The surface covered by the nanobody combined hydrophobic strand and loop residues, a charged stretch of helix and the aromatic C-terminal tail of the target, a bacterial type II toxin-antitoxin mRNA interferase toxin of the RelE/StbE family. All structures and effects reported here came from computational prediction rather than measurement.

The target sequence was: MEFFPEAISDLKKVEKSVALRVLNKLKWISENFSEITPESLTGKLKGLFKLRVGNWRVIYSVDRKKKVIKIYMVAHRSKIYKF

The starting nanobody was: EVQLVESGGGLVQPGGSLRLSCAASDYVTNVIASGWYRQAPGKGREFVAAITFEDDLYYADSVKGRFTISRDNSKNTVYLQMNSLRAEDTAVYYCAALIIRRGRRTYWGQGTQVTVSS

Numbering ran sequentially along each chain, not by an antibody scheme. Mutated residues always belonged to the binder, and the partners they contacted to the target. Each trial modified the best design so far, termed the incumbent.

Trial 1 combined p.Ala33Ile + p.Glu54Thr + p.Asp55His. Ala33 in CDR1 lay against target Tyr81; in CDR2, Glu54 formed salt bridges with Lys50, Arg52 and Arg57, while Asp55 had no steady partner. The variant was predicted to bind far less tightly than the incumbent and could not be placed reliably. Removing acids beside a basic patch, or crowding Tyr81, may have been responsible.

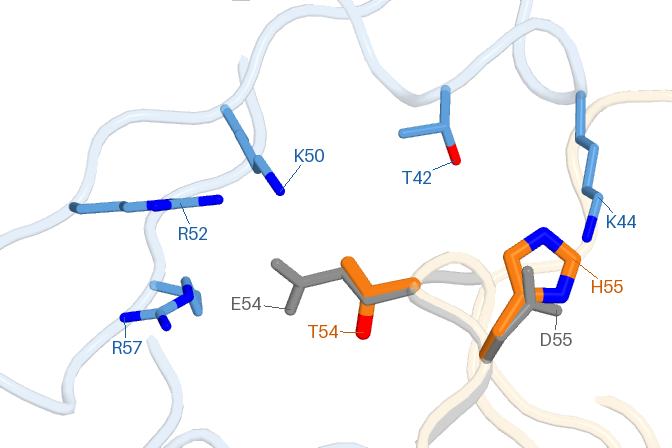
Binder p.Glu54Thr + p.Asp55His laid onto the earlier pose near target Lys50, Arg52 and Arg57, with old side chains gray, new ones orange and target residues blue. These views use one predicted model apiece and draw its polar contacts as dashes; the description keeps to bonds found in a majority of the models.

Trial 2 introduced p.Asn30Tyr + p.Ile100Asp + p.Arg104Leu. Asn30 in CDR1 touched target Leu45 and Leu48 and hydrogen-bonded to the Lys46 backbone. In CDR3, Ile100 met Leu48, Ile59 and Tyr72, while Arg104 lay along Glu6 and Met73, paired with Asp10 and hydrogen-bonded to the Tyr72 backbone. The modelled interface was much less stable, with no dependable pose. Plausibly, aspartate suited the hydrophobic patch poorly, and leucine could not replace arginine's polar bonds.

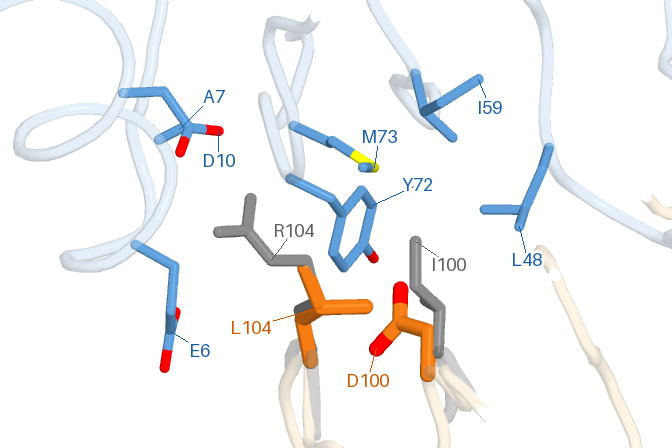
Binder p.Arg104Leu + p.Ile100Asp on the earlier pose, near target Asp10, Ile59 and Tyr72.

Trial 3 tested p.Ser34Thr + p.Leu98Ile + p.Gly103Tyr. Ser34 grazed target Phe83, Leu98 in CDR3 contacted Met73 and Phe83, and Gly103 skirted Phe4 and Tyr72. The predicted hold was firmer, and the variant became the incumbent. Thr34 remained marginal, Ile98 exchanged Met73 for Tyr81, and Tyr103 rested on Phe4, while binder Ile32 gained Met73. The added aromatic contact may have helped, although no mutation was isolated.

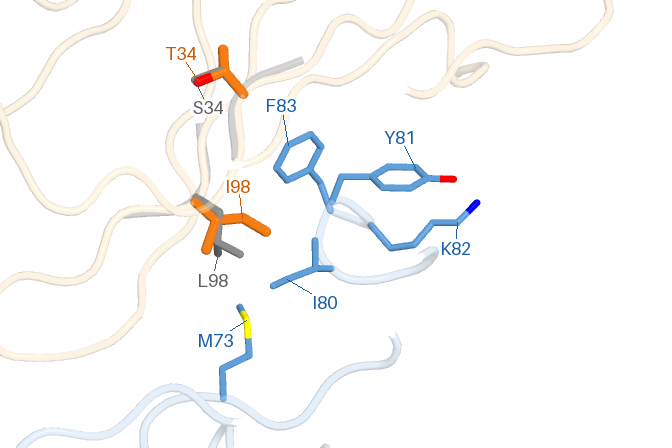
Binder p.Leu98Ile + p.Ser34Thr beside target Met73, Tyr81 and Phe83.

Trial 4 applied p.Thr29Phe + p.Thr34Ser + p.Ile98Leu. Thr29 in CDR1 lacked a steady partner, Thr34 brushed target Phe83, and Ile98 touched Tyr81 and Phe83. The combination appeared neutral in the prediction, and the incumbent stood. Phe29 reached Lys46 and Leu98 returned to Met73. Tolerance of both reversions pointed to Tyr103 as the source of the earlier gain, unless Phe29 compensated for them.

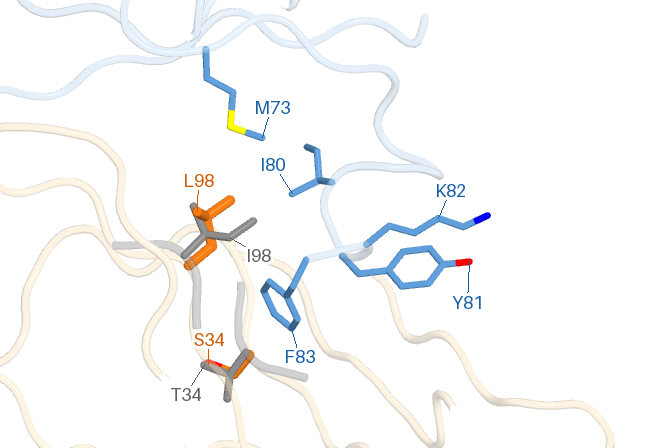
Binder p.Ile98Leu + p.Thr34Ser beside target Met73, Tyr81 and Phe83.

Trial 5 paired p.Thr29Glu + p.Tyr58Trp, changing the uninvolved Thr29 and a CDR2 tyrosine that touched target Ser78 and Tyr81 and hydrogen-bonded to the Arg77 backbone. The variant was predicted to bind about as tightly as the incumbent and was not retained. Glu29 touched Lys46 without a salt bridge. Trp58 contacted Arg77, Ser78 and Tyr81, suggesting that a ring mattered more here than the hydrogen bond.

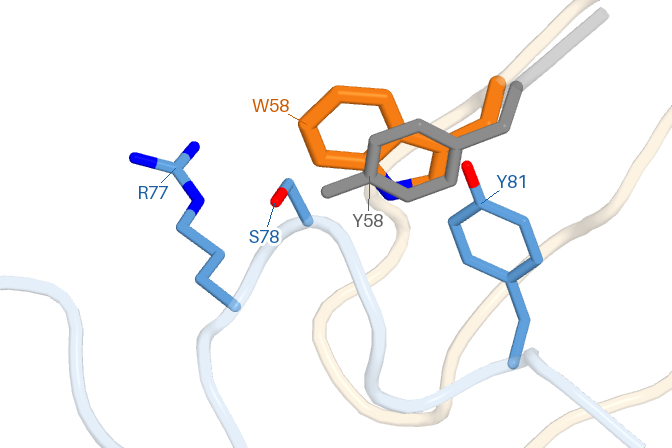
Binder p.Tyr58Trp with target Arg77, Ser78 and Tyr81.

Trial 6 altered CDR3 through p.Ile100Arg + p.Arg102Val + p.Thr106Gln. Ile100 occupied the target's hydrophobic patch, Arg102 grazed Phe4 and Tyr72, and Thr106 lay against Phe83. The computed interface was far less stable, and its geometry uncertain. A long, charged side chain at position 100 probably suited those nonpolar surroundings poorly.

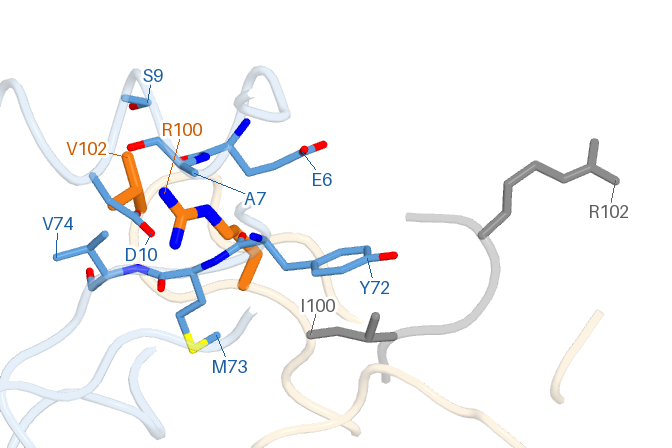
Binder p.Ile100Arg + p.Arg102Val on the earlier pose, near target Glu6, Tyr72 and Met73.

Trial 7 made p.Asp55Glu + p.Ile100Phe. Asp55 now paired with target Lys44, and Ile100 still met Leu48, Ile59 and Tyr72. The predicted hold was much looser, with no trustworthy placement. Since both charge and hydrophobicity were conserved, size was the likelier problem, perhaps that of the ring at position 100.

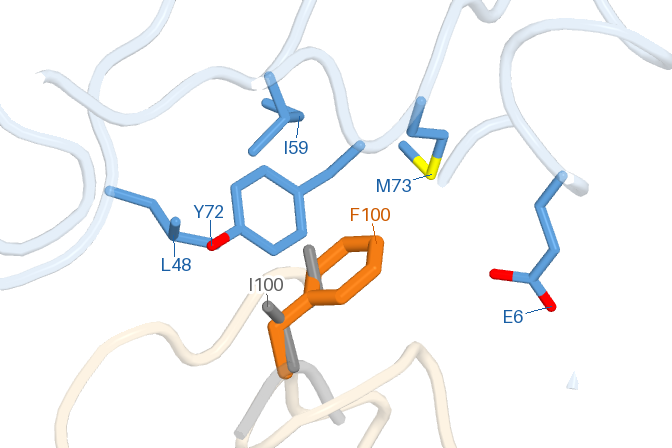
Binder p.Ile100Phe near target Leu48, Ile59 and Tyr72.

Trial 8 combined p.Asn30Gln + p.Tyr58Met + p.Arg104Ile, at residues hydrogen-bonded to the target backbone at Lys46, Arg77 and Tyr72, respectively. The mutations appeared to compromise predicted binding severely, leaving the new contacts unresolved. Isoleucine could not pair with target Asp10, although the other mutations may also have contributed.

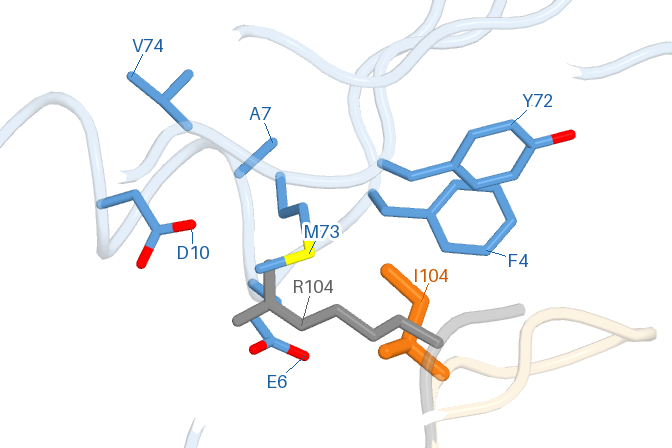
Binder p.Arg104Ile near target Glu6, Asp10 and Tyr72.

Trial 9 introduced p.Phe53Met + p.Tyr58Phe. Phe53 in CDR2 nestled among target Leu41, Leu45, Lys50, Ile59 and Ile80, while Tyr58 met Arg77, Ser78 and Tyr81. Predicted affinity roughly matched that of the incumbent, which was kept. Met53 preserved contact with Leu41, Leu45 and Ile59, Phe58 retained Ser78 and Tyr81, and binder Tyr103 left Phe4. A long hydrophobic chain apparently sufficed at position 53, and the hydroxyl at 58 seemed dispensable.

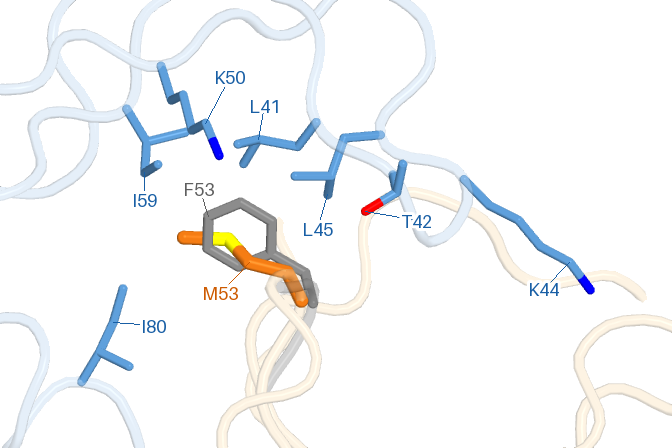
Binder p.Phe53Met among target Leu41, Leu45 and Ile59.

Trial 10 tested p.Asp55Asn + p.Tyr58Asn + p.Arg104Asp, whose original residues engaged target Lys44, Tyr81 and Asp10, respectively. The modelled interface was far less stable and had no reliable arrangement. The mutations removed salt-bridging groups and a ring, and Asp104 would probably have been repelled by target Glu6 and Asp10.

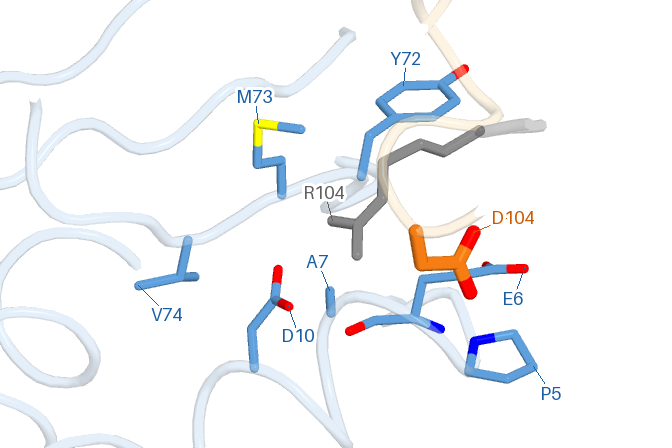
Binder p.Arg104Asp on the earlier pose, near target Glu6 and Asp10.

Trial 11 applied p.Glu54Asp + p.Ile98Leu + p.Arg101Ala. Glu54 bridged to target Lys50, Arg52 and Arg57, Ile98 touched Tyr81 and Phe83, and Arg101 in CDR3 only brushed Tyr72. The predicted hold was firmer, making this the incumbent. Asp54 paired with Lys50 alone, Leu98 regained Met73, and Ala101 grazed Phe4. Binder Phe53 gained Leu48 and Phe49, and Ile32 exchanged Ile80 for Ile59, while Asn30 lost its hydrogen bond. Better hydrophobic seating may have outweighed the lost polar bonds.

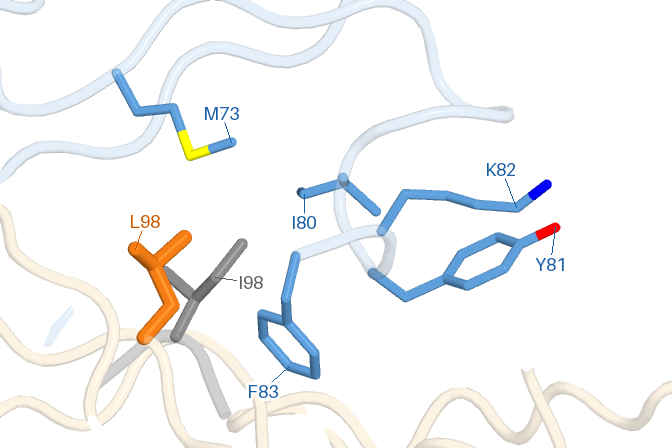
Binder p.Ile98Leu beside target Met73, Tyr81 and Phe83.

Trial 12 paired p.Val31Leu + p.Tyr103Asp. Val31 in CDR1 lightly touched target Leu48, as Tyr103 did Phe4 and Glu6. The pair appeared to weaken predicted binding greatly. Leu31 remained peripheral, whereas Asp103 sat close to target Glu6, making charge repulsion the likelier cause.

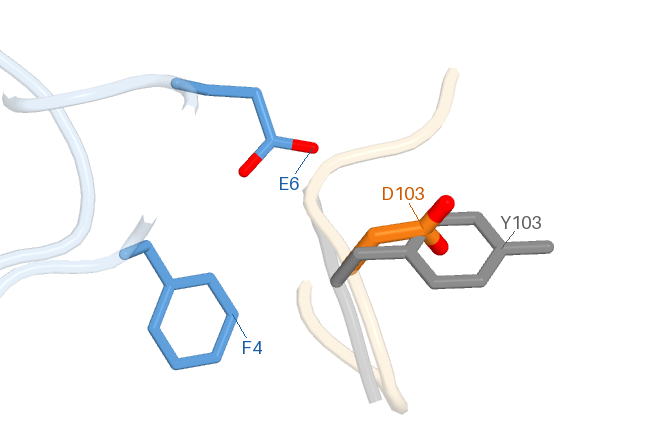
Binder p.Tyr103Asp with target Phe4 and Glu6.

Trial 13 made p.Thr52Ile + p.Phe53Gln + p.Leu98Ser. Thr52 in CDR2 had no steady partner by then, Phe53 met target Leu48, Phe49, Lys50 and Ile59, and Leu98 met Met73 and Phe83. The variant was predicted to bind much less tightly, and its position was indeterminate. Polar replacements at positions 53 and 98 presumably sacrificed hydrophobic burial.

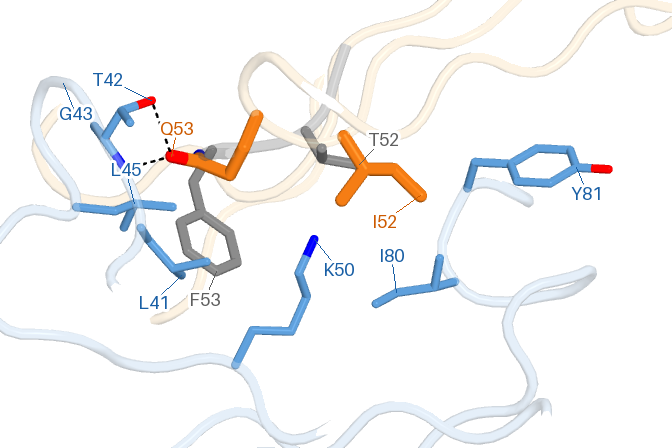
Binder p.Phe53Gln + p.Thr52Ile near target Leu45, Lys50 and Tyr81.

Trial 14 combined p.Tyr58Val + p.Leu98Phe + p.Arg104His. Tyr58 rested on target Tyr81, Leu98 on Met73 and Phe83, and Arg104 paired with Asp10. The computed interface was much less stable, without a credible pose. The lost ring, the added bulk at position 98 and the short, largely neutral histidine were all possible causes.

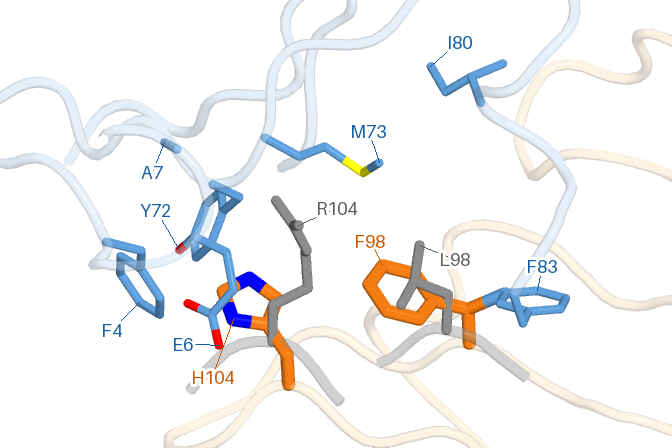
Binder p.Arg104His + p.Leu98Phe near target Glu6, Met73 and Phe83.

Trial 15 introduced p.Thr52Asp + p.Ile100Val. Thr52 was unengaged, and Ile100 now lay against target Phe4 and Tyr72. The predicted hold was firmer, and both mutations were carried forward. Val100 kept the same partners, while Asp52 formed a salt bridge with Lys50 and a hydrogen bond with Tyr81. Binder Ile32 and Ala33 also gained contact with Tyr81, and framework Tyr37 bonded to its backbone. The acid seemed the likelier contributor, although it was not tested alone.

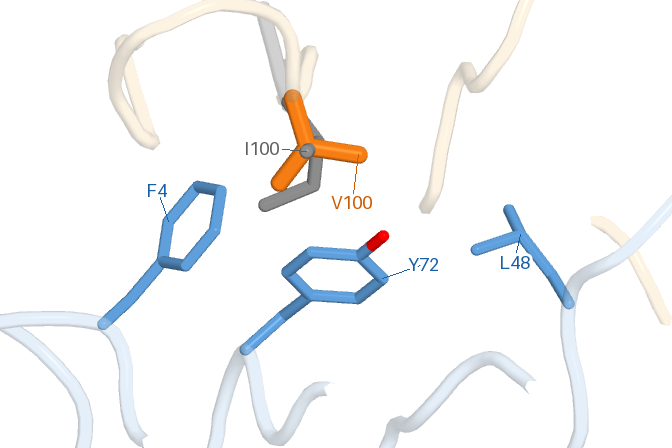
Binder p.Ile100Val with target Phe4, Leu48 and Tyr72.

Trial 16 tested p.Asn30Gly + p.Phe53Tyr + p.Val100Leu. Asn30 skirted target Lys46 and Leu48, Phe53 met Leu48, Phe49, Lys50 and Ile59, and Val100 met Phe4 and Tyr72. The mutations appeared to compromise modelled binding heavily. The pose shifted: Gly30 bonded to the Lys44 backbone, Tyr53 gained Leu41, Leu45 and Ile80, and Leu100 met Ile59, Tyr72 and Met73. Binder Ile32 and Tyr37 lost their Tyr81 interactions, suggesting that the larger side chains had displaced the nanobody from the tail.

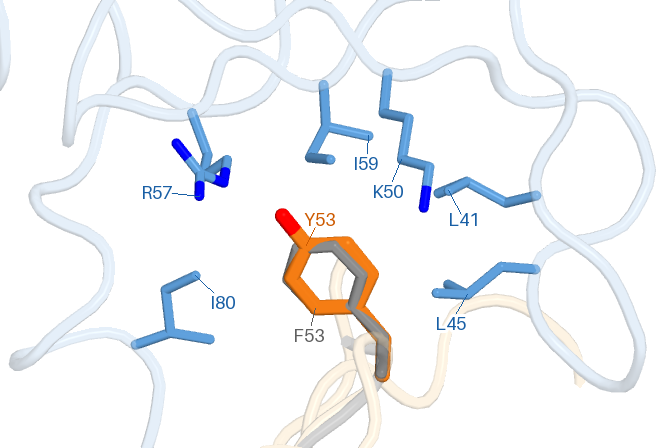
Binder p.Phe53Tyr near target Leu45, Lys50 and Ile59, with the old binder laid onto the new pose.

Trial 17 paired p.Ala96Arg + p.Arg104His. Ala96 in CDR3 lay against target Phe83, and Arg104 linked Asp10 with the Tyr72 backbone. The variant was predicted to bind far less tightly. His104 found no steady partner, Arg96 only grazed Tyr81 and Phe83, and binder Leu98 and Thr106 lost Phe83. Both the helix and the tail therefore seemed less well anchored.

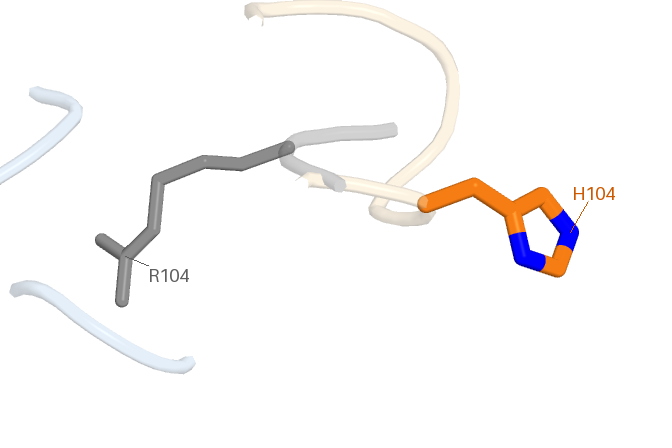
Binder p.Arg104His, with the old binder laid onto the new pose and no target residue close enough to draw.

Trial 18 applied p.Ile32Val + p.Arg102Gln + p.Arg104Tyr. Ile32 in CDR1 touched target Ile59 and Tyr81, Arg102 brushed Phe4, and Arg104 retained its usual partners. The modelled interface was far less stable. Val32 kept its contacts and added Leu48, Gln102 stayed marginal, and binder Trp108 lost Phe83. Tyr104 lay against Phe4, Glu6 and Met73, but this apparently could not replace the salt bridge and backbone hydrogen bond.

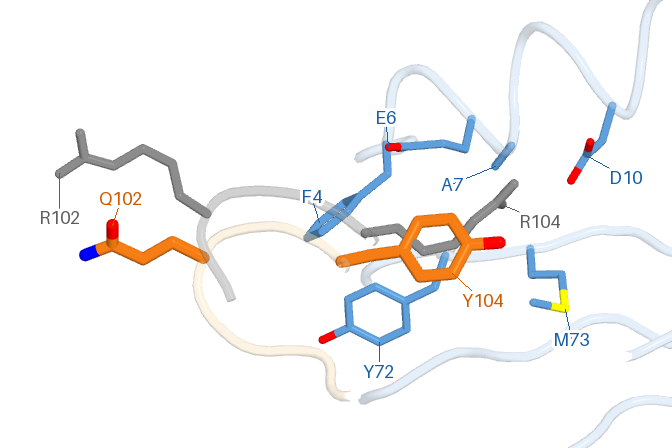
Binder p.Arg104Tyr + p.Arg102Gln near target Phe4, Glu6, Asp10 and Met73.

Trial 19 made p.Phe53Val + p.Val100Met + p.Arg104Lys. Phe53 occupied the site around target Leu48 and Ile59, Val100 met Phe4 and Tyr72, and Arg104 paired with Asp10. The predicted hold was much looser. In a shifted pose, Val53 kept only Leu48 and Met100 only Tyr72. Lys104 touched Met73 and made a backbone hydrogen bond with Glu6 but missed Asp10, hinting that charge alone could not substitute for arginine's guanidinium group.

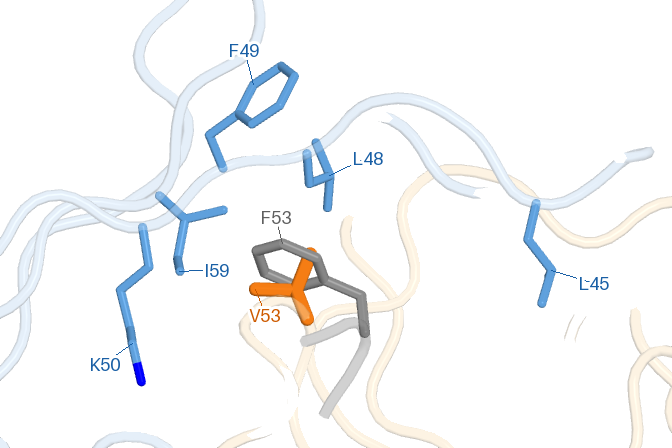
Binder p.Phe53Val near target Leu48, Phe49, Lys50 and Ile59.

The best design overall came from trial 15. It carried p.Ser34Thr + p.Thr52Asp + p.Glu54Asp + p.Ile100Val + p.Arg101Ala + p.Gly103Tyr, with Leu98 restored, and was predicted to bind far better than the starting nanobody, through a confidently modelled interface.

Its sequence was: EVQLVESGGGLVQPGGSLRLSCAASDYVTNVIATGWYRQAPGKGREFVAAIDFDDDLYYADSVKGRFTISRDNSKNTVYLQMNSLRAEDTAVYYCAALIVARYRRTYWGQGTQVTVSS

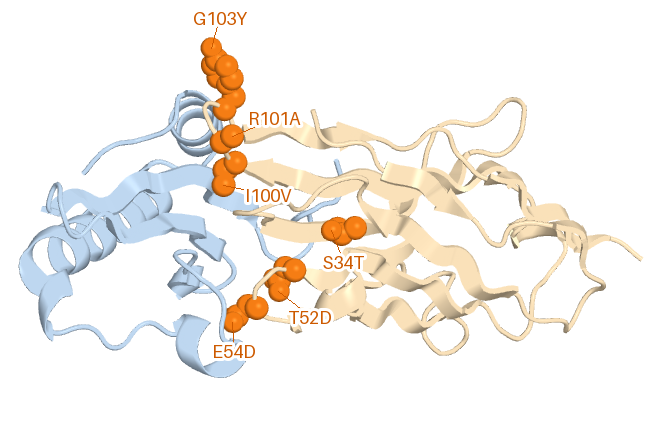
The final complex, with the target pale blue, the binder pale orange and side chains differing from the start as orange spheres.

The predictions favored a binder that enclosed the target's tail. Binder Ile32, Ala33, Tyr37, Phe47, Ala50 and Tyr58 surrounded target Tyr81, while Ala96, Leu98, Thr106 and Trp108 helped cover Phe83. Position 58 accommodated each aromatic residue tried, and position 98 either leucine or isoleucine. The hydrophobic surface from target Phe4 and Tyr72 to Leu48 and Ile59 suited valine or isoleucine at binder position 100 and phenylalanine or methionine at 53. Target Lys50 was matched by aspartates at binder positions 52, 54 and 56, and target Asp10 by Arg104, every replacement of which appeared in a variant predicted to be far weaker. Although mutations were always tested in combination, the predictions argued against acids near target Glu6 and Asp10, charge or added bulk at binder positions 96 and 100, and small or polar residues at 53 and 98.